A review of minibinder designs against a DUF2007 domain-containing protein

Target, a DUF2007 domain-containing protein from Pseudomonadota: MKRIYSEPNPIFIYQIKELLEEKGIASIIKNEHLSGGVGELPPTEVWPELWVVDKDDIAPAKRVVDEFMLSIKANPQTWKCIGCGEEIEGQFNICWSCGQESTSK

Starting binder, 73 residues: QSKLKMMLRNGLLFLWVRLKSKNEDVSDKEVDLRVDKIIRQIAKIEPMSDKEKKKAQRIRKLALKDFLKKLRQ

Modelled complex:
């Protein structure tokens, strides 16, 4: 087994694990409950971790994670929702917080 | 709460990337199922009322459906 990803926010871990399962890659989450999902950053030793079971899947699993992280970390121009004041990613035309549509640019 | 909003934002953004990678015939039913699953996963970490769950479901579905229209254009 090999650790391929660690993140303090367990939602990312859950979503990446689902993506690996869709591609037939077996994976395990370690330290799932140690961080507790509270607002403070836990020490890195207790961050949730995603491990790939089969060593032949390590390279394809890492490519999957890298592609996702690149897609998420792309920094599209944000806009501020006039309904609730939230900063919304430019990929969305509708505020994910309150449902207000973007007034366009 | 700010933390709950961050978790919902991150879940939606991740789902957006997954749906973008499929780039075809994603049905409204599939979007509904995936949004519901994300909300259930968040609820295991940060409890949500039934009202909060239903509101989050509706808003997230609207945001993703609009994205899918944009992607096909």

The site had two parts. One was a largely helical face of the target, with hydrophobic Ile11, Phe12, Tyr14 and Phe68 alongside polar Gln15, Glu18 and Glu22. The other was a strand-and-loop region including Glu86, Glu89, Phe92 and Trp96. The binder's first helix spanned both, its second lay against the helical face, and its third met the loop. All structures and binding effects here were computed, not measured.

Each design edited the baseline, the best binder up to that point, and was compared with it.

The first design put leucine in place of Gln41 and glutamate in place of Lys70, and the pair was predicted to be neutral. In the second helix, Leu41 packed against target Ile11 and Tyr14 but lacked glutamine's hydrogen bond to target Gln15. In the third, Glu70 found a hydrogen bond to target Asn93. Opposing effects could have cancelled, and neither edit was kept.

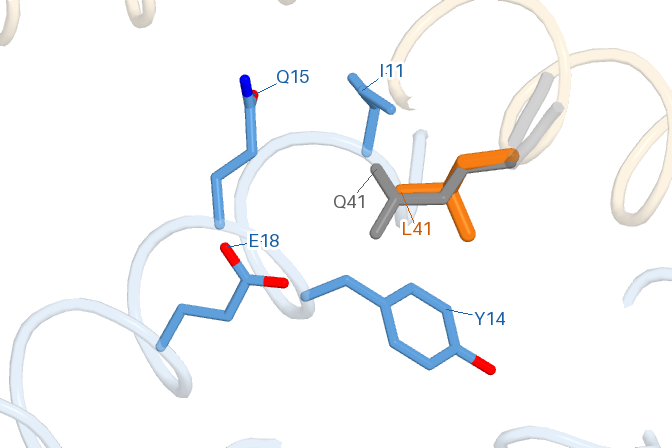
Leucine in place of Gln41 near target Ile11, Tyr14, Gln15 and Glu18, with the old side chain gray, the new one orange and the target blue. Only one of the repeated predictions is pictured each time, with dashes for its possible hydrogen bonds; the discussion ignores those that don't recur across predictions.

Glutamate in place of Lys70, on its own, was predicted to improve binding. Lysine had hydrogen-bonded to the backbone of target Gly90, whereas glutamate engaged Asn93, whose amide can donate to a carboxylate. That may have been the better pairing. The edit entered the baseline, and its benefit suggested that Leu41 had been a drag on the first design.

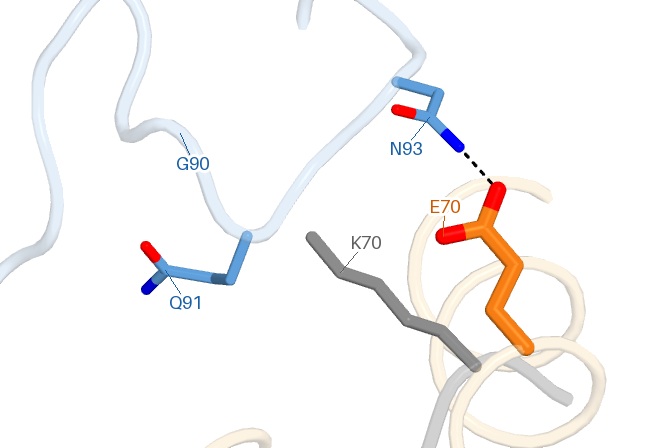
Glutamate in place of Lys70, with target Gly90, Gln91 and Asn93.

With tyrosine in place of Lys5, the modelled interface deteriorated. This first-helix lysine had formed a salt bridge with target Glu86 and rested against Trp96. Tyrosine only grazed them, and the binder shifted. An uncharged ring probably could not make up for the lost ion pair.

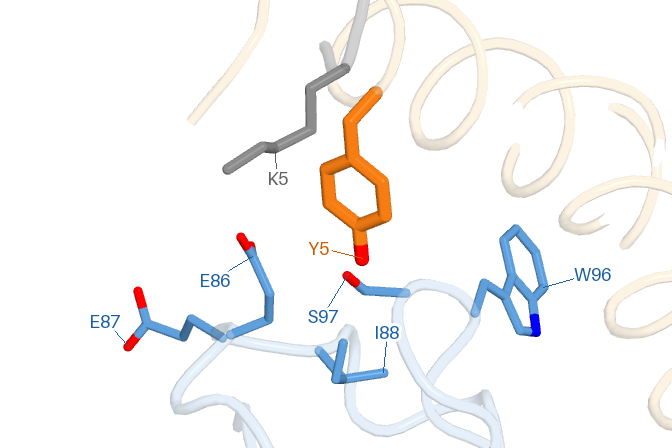
Tyrosine in place of Lys5, with target Glu86, Ile88, Trp96 and Ser97.

Methionine in place of Arg9 gave a poorer predicted binder. One turn along from Lys5, the arginine had likewise combined a salt bridge, to target Glu89, with packing on Trp96. Methionine made only faint contact with either, suggesting that a long, flexible chain was not enough without the charge.

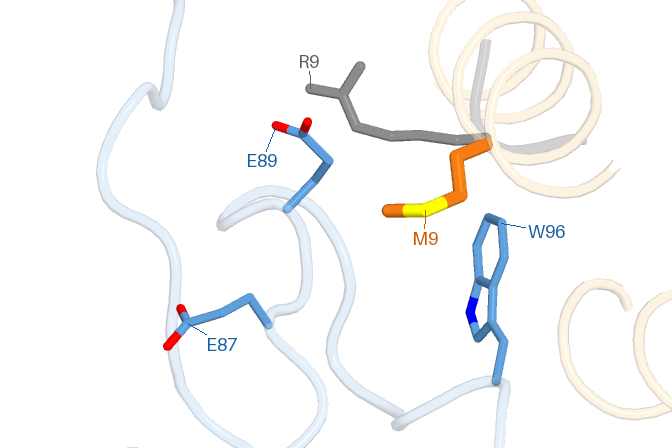
Methionine in place of Arg9, with target Glu89 and Trp96.

Alanine in place of Phe67 left predicted binding about the same. The third-helix ring had lain against target Gln91. Alanine met target Phe92 instead, and binder Ala63 gained packing on target Ile94 and Trp96. The ring seemed dispensable, but the baseline retained it.

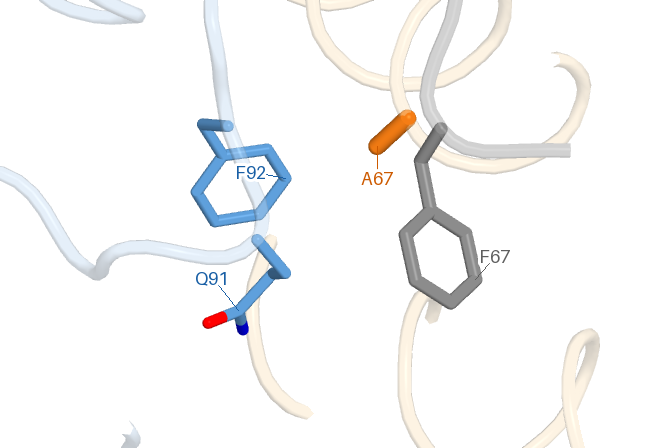
Alanine in place of Phe67, with target Gln91 and Phe92.

Tryptophan in place of Phe14 was predicted to be deleterious. From the middle of the first helix, phenylalanine had packed against target Gln15, Ile16 and Phe68. Tryptophan lost Ile16, the binder moved, and its Val17 came away from target Phe68 and Ser71. The larger ring was probably too bulky for this spot.

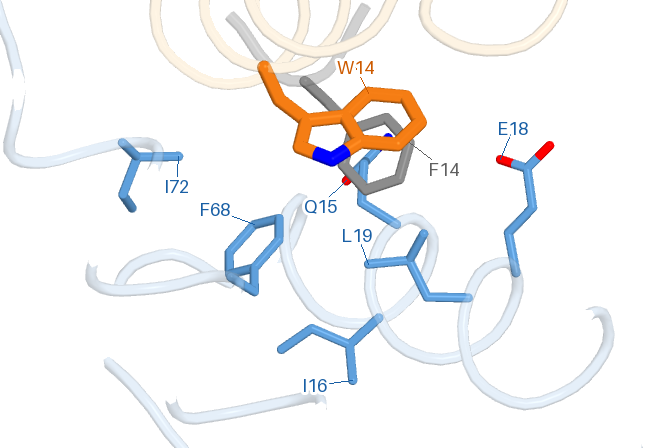
Tryptophan in place of Phe14, with target Gln15, Ile16 and Phe68.

Methionine in place of Ala63 was inferior by the score. Alanine had scarcely reached the target loop, and methionine extended from the third helix to target Phe92 and Trp96. However, binder Leu12 lost Trp96, and binder Ile59 lost target Cys98 and Gly99. The added bulk may have displaced existing packing.

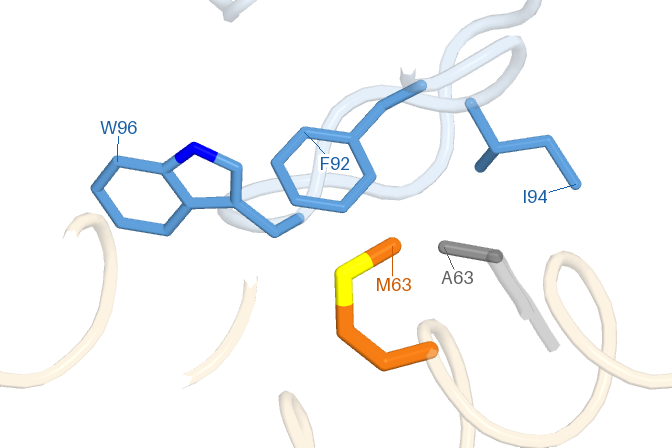
Methionine in place of Ala63, with target Phe92, Ile94 and Trp96.

Aspartate in place of Arg18, together with phenylalanine in place of Ile59, was predicted to impair binding. Position 18 gave up its salt bridge to target Glu22 and brought a negative charge near an acidic patch. Phe59 held target Trp96 but lost isoleucine's contacts with Cys98 and Gly99, and the binder settled differently. Either edit could have been responsible.

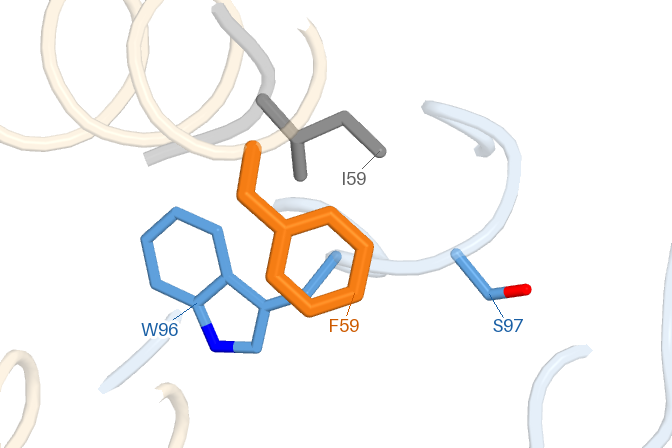
Phenylalanine in place of Ile59, with target Trp96 and Ser97 and the old binder overlaid on the new pose.

Leucine in place of Asn10 made a far poorer predicted binder. The first-helix asparagine had packed against target Phe12, but with leucine the complex could not be modelled reliably, so there were no new contacts to interpret. The position may need a polar side chain despite its aromatic neighbour.

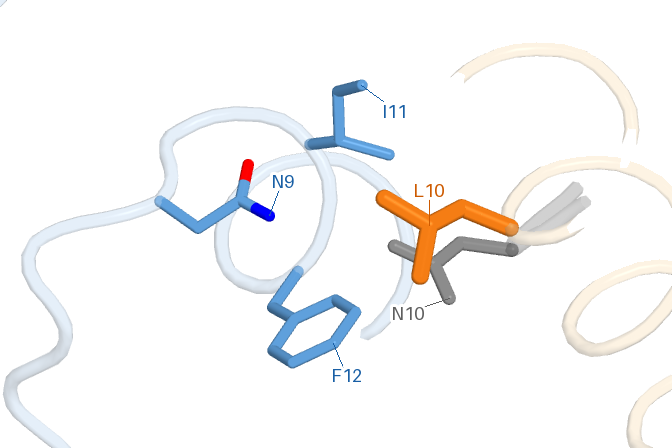
Leucine in place of Asn10, with target Asn9, Ile11 and Phe12.

The modelled interface improved with isoleucine in place of Phe14. Isoleucine kept target Gln15 and Phe68, let go of Ile16, and added Ile11, Phe12 and Ile72. Binder Arg18 also gained a hydrogen bond to target Gln15. Given the tryptophan result, a compact branched side chain seemed to fit this hydrophobic patch better than a ring. Ile14 joined Glu70 in the baseline.

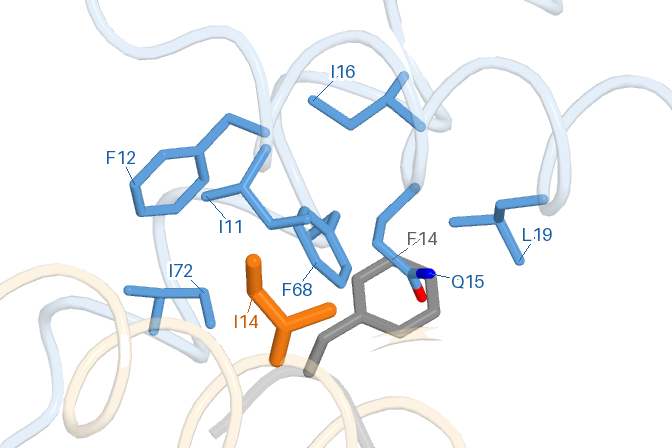
Isoleucine in place of Phe14, with target Ile11, Phe12, Gln15, Phe68 and Ile72.

Arginine in place of Lys37 was predicted to impair binding severely. Both residues formed a salt bridge from the second helix to target Glu18. Packing on target Ile11 passed from binder Gln41 to Ile45, but so small a change did not explain so large a loss.

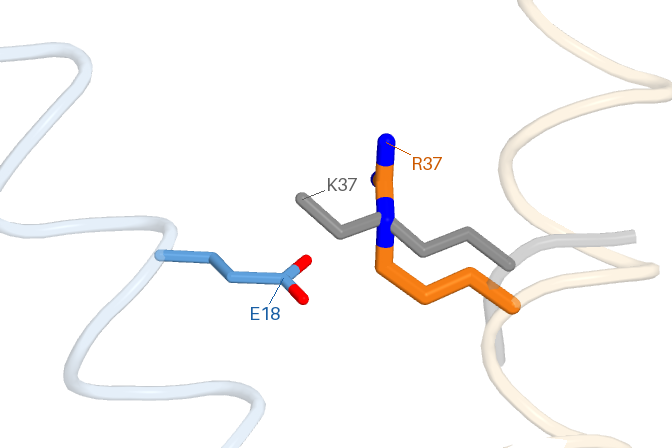
Arginine in place of Lys37, with target Glu18.

Glutamine in place of Lys55 was far inferior by the score. The third-helix lysine had only brushed target Ser97, and glutamine made no lasting contact. Some packing rearranged elsewhere, including the loss of binder Leu12 against target Phe92, but the contacts offered no clear cause.

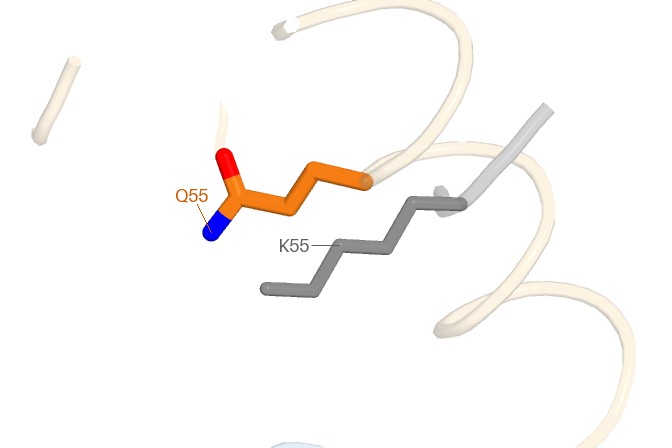
Glutamine in place of Lys55, with the old binder overlaid on the new pose and no target residue near enough to draw.

Leucine in place of Gln41, now tested alone, was predicted to be strongly deleterious. In this baseline, glutamine packed against target Ile11 and Tyr14 while hydrogen-bonding to Gln15 and Glu18. Leucine retained only Tyr14. Losing the amide probably left those polar target groups less well satisfied, in keeping with the suspected cost of Leu41 in the first design.

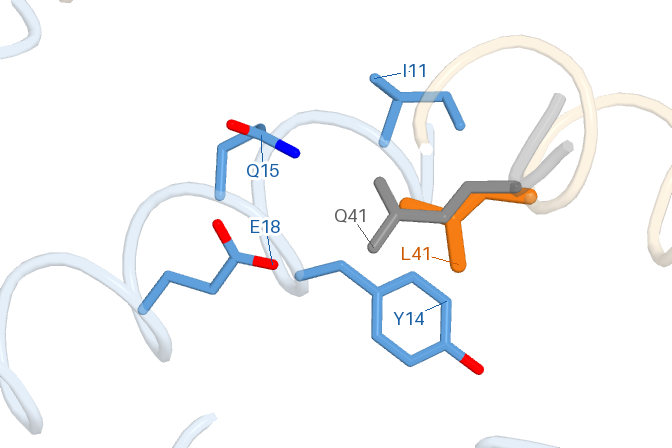
Leucine in place of Gln41, with target Ile11, Tyr14, Gln15 and Glu18.

With serine in place of Asp66, the modelled interface deteriorated sharply. Serine preserved the hydrogen bond from the third helix to target Asn93 and added packing on Ile94, so the local contacts did not account for the result. Farther away, binder Ile38 and Gln41 both lost target Ile11.

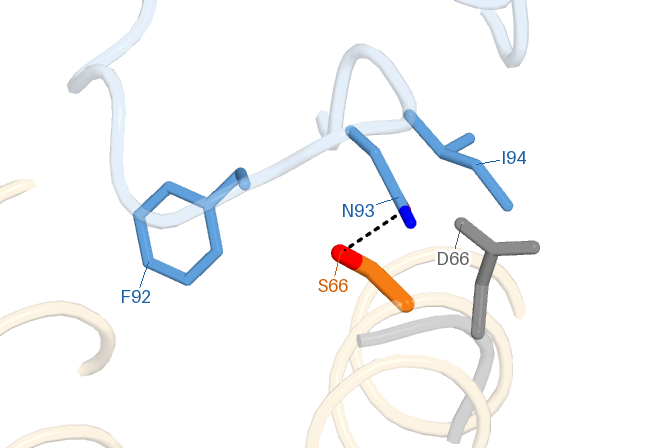
Serine in place of Asp66, with target Phe92, Asn93 and Ile94.

Leucine in place of Met7, combined with aspartate in place of Asn10, gave a better predicted binder. Methionine had lain at the fringe of target Asn9, whereas leucine packed against Ile11. Aspartate kept target Phe12 and added a hydrogen bond to Asn9, consistent with position 10 favouring a small polar residue. Both edits entered the baseline, though their separate contributions were unknown.

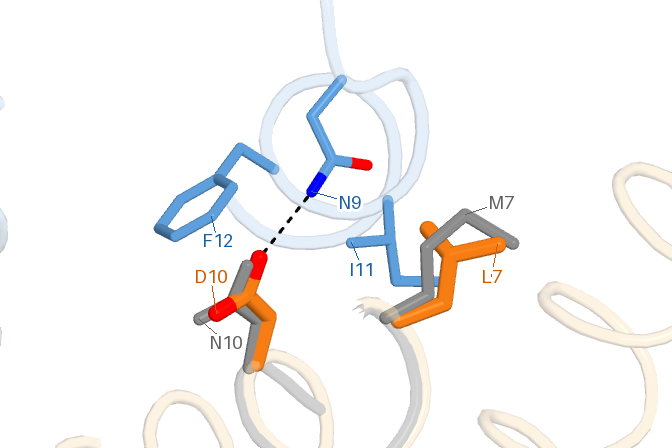
Leucine in place of Met7 and aspartate in place of Asn10, with target Asn9, Ile11 and Phe12.

Glycine in place of Lys5 and methionine in place of Leu7 were together predicted to impair binding greatly. Glycine lost the salt bridge to target Glu86 and most of the contact with Trp96, while methionine only skimmed target Ile11. Glycine also tends to destabilize helices. The loss agreed with the tyrosine result at position 5, but could not be assigned to one edit.

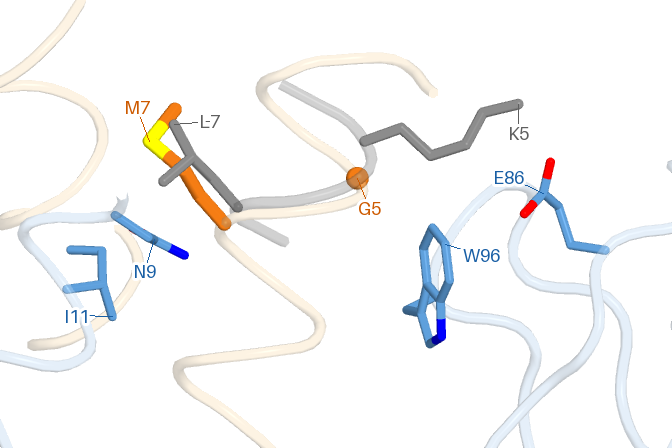
Glycine in place of Lys5 and methionine in place of Leu7, with target Asn9, Ile11, Glu86 and Trp96.

Isoleucine in place of Leu64 produced a much poorer predicted binder. Leucine had hardly met target Phe92, and isoleucine had no stable target contact. Binder Leu7, Leu12 and Leu13 lost packing on target Ile11, Trp96 and Phe92, respectively. Branching near the backbone may have disturbed how the third helix supported the first, though the contacts did not establish this.

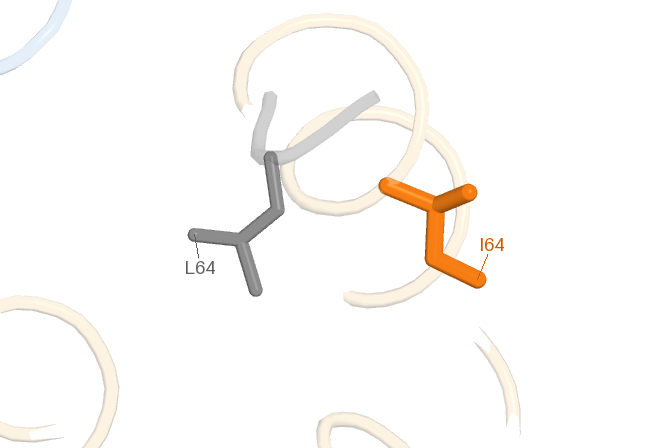
Isoleucine in place of Leu64, with the old binder overlaid on the new pose and no target residue near enough to draw.

The best design overall carried Leu7, Asp10, Ile14 and Glu70. It was a far better predicted binder than the start, with a confidently modelled interface, although Glu70's hydrogen bond was no longer among its contacts.

Final binder: QSKLKMLLRDGLLILWVRLKSKNEDVSDKEVDLRVDKIIRQIAKIEPMSDKEKKKAQRIRKLALKDFLKELRQ

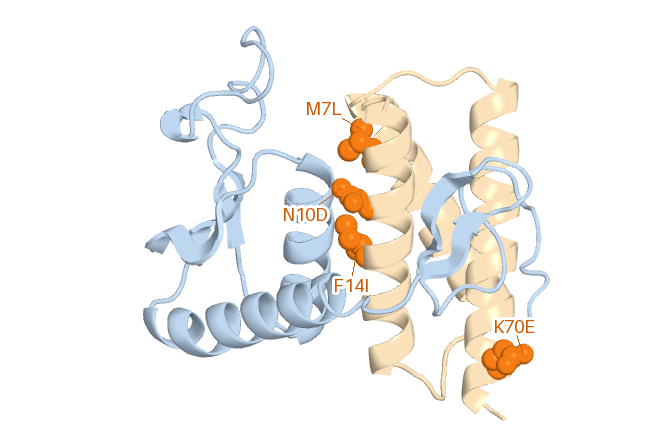
The whole final complex, with the target pale blue, the binder pale orange and side chains that differ from the start as orange spheres.

For this target, the predictions favoured a hydrophobic first helix flanked by positive charges. Binder Leu7, Ile14 and Val17 covered the patch around target Ile11, Phe12 and Phe68, with compact isoleucine preferred to rings at position 14. Binder Leu12, Leu13 and Trp16, which were never varied, packed around target Phe92, and Ile59 lay against Trp96. Binder Lys5 and Arg9 paired with target Glu86 and Glu89, while Arg18, Arg34 and Lys37 served target Glu18 and Glu22. Polar side chains were favoured at binder position 10, beside target Asn9, and at 41, facing target Gln15 and Glu18, as were acids at 66 and 70 near the target's Asn93 loop.

The predictions argued against removing the salt bridges, putting leucine at binder positions 10 or 41, and adding bulk at 14 or 63. They also favoured leaving binder Lys37, Lys55, Leu64 and Asp66 alone, since modest edits there carried large predicted costs that the contacts did not explain.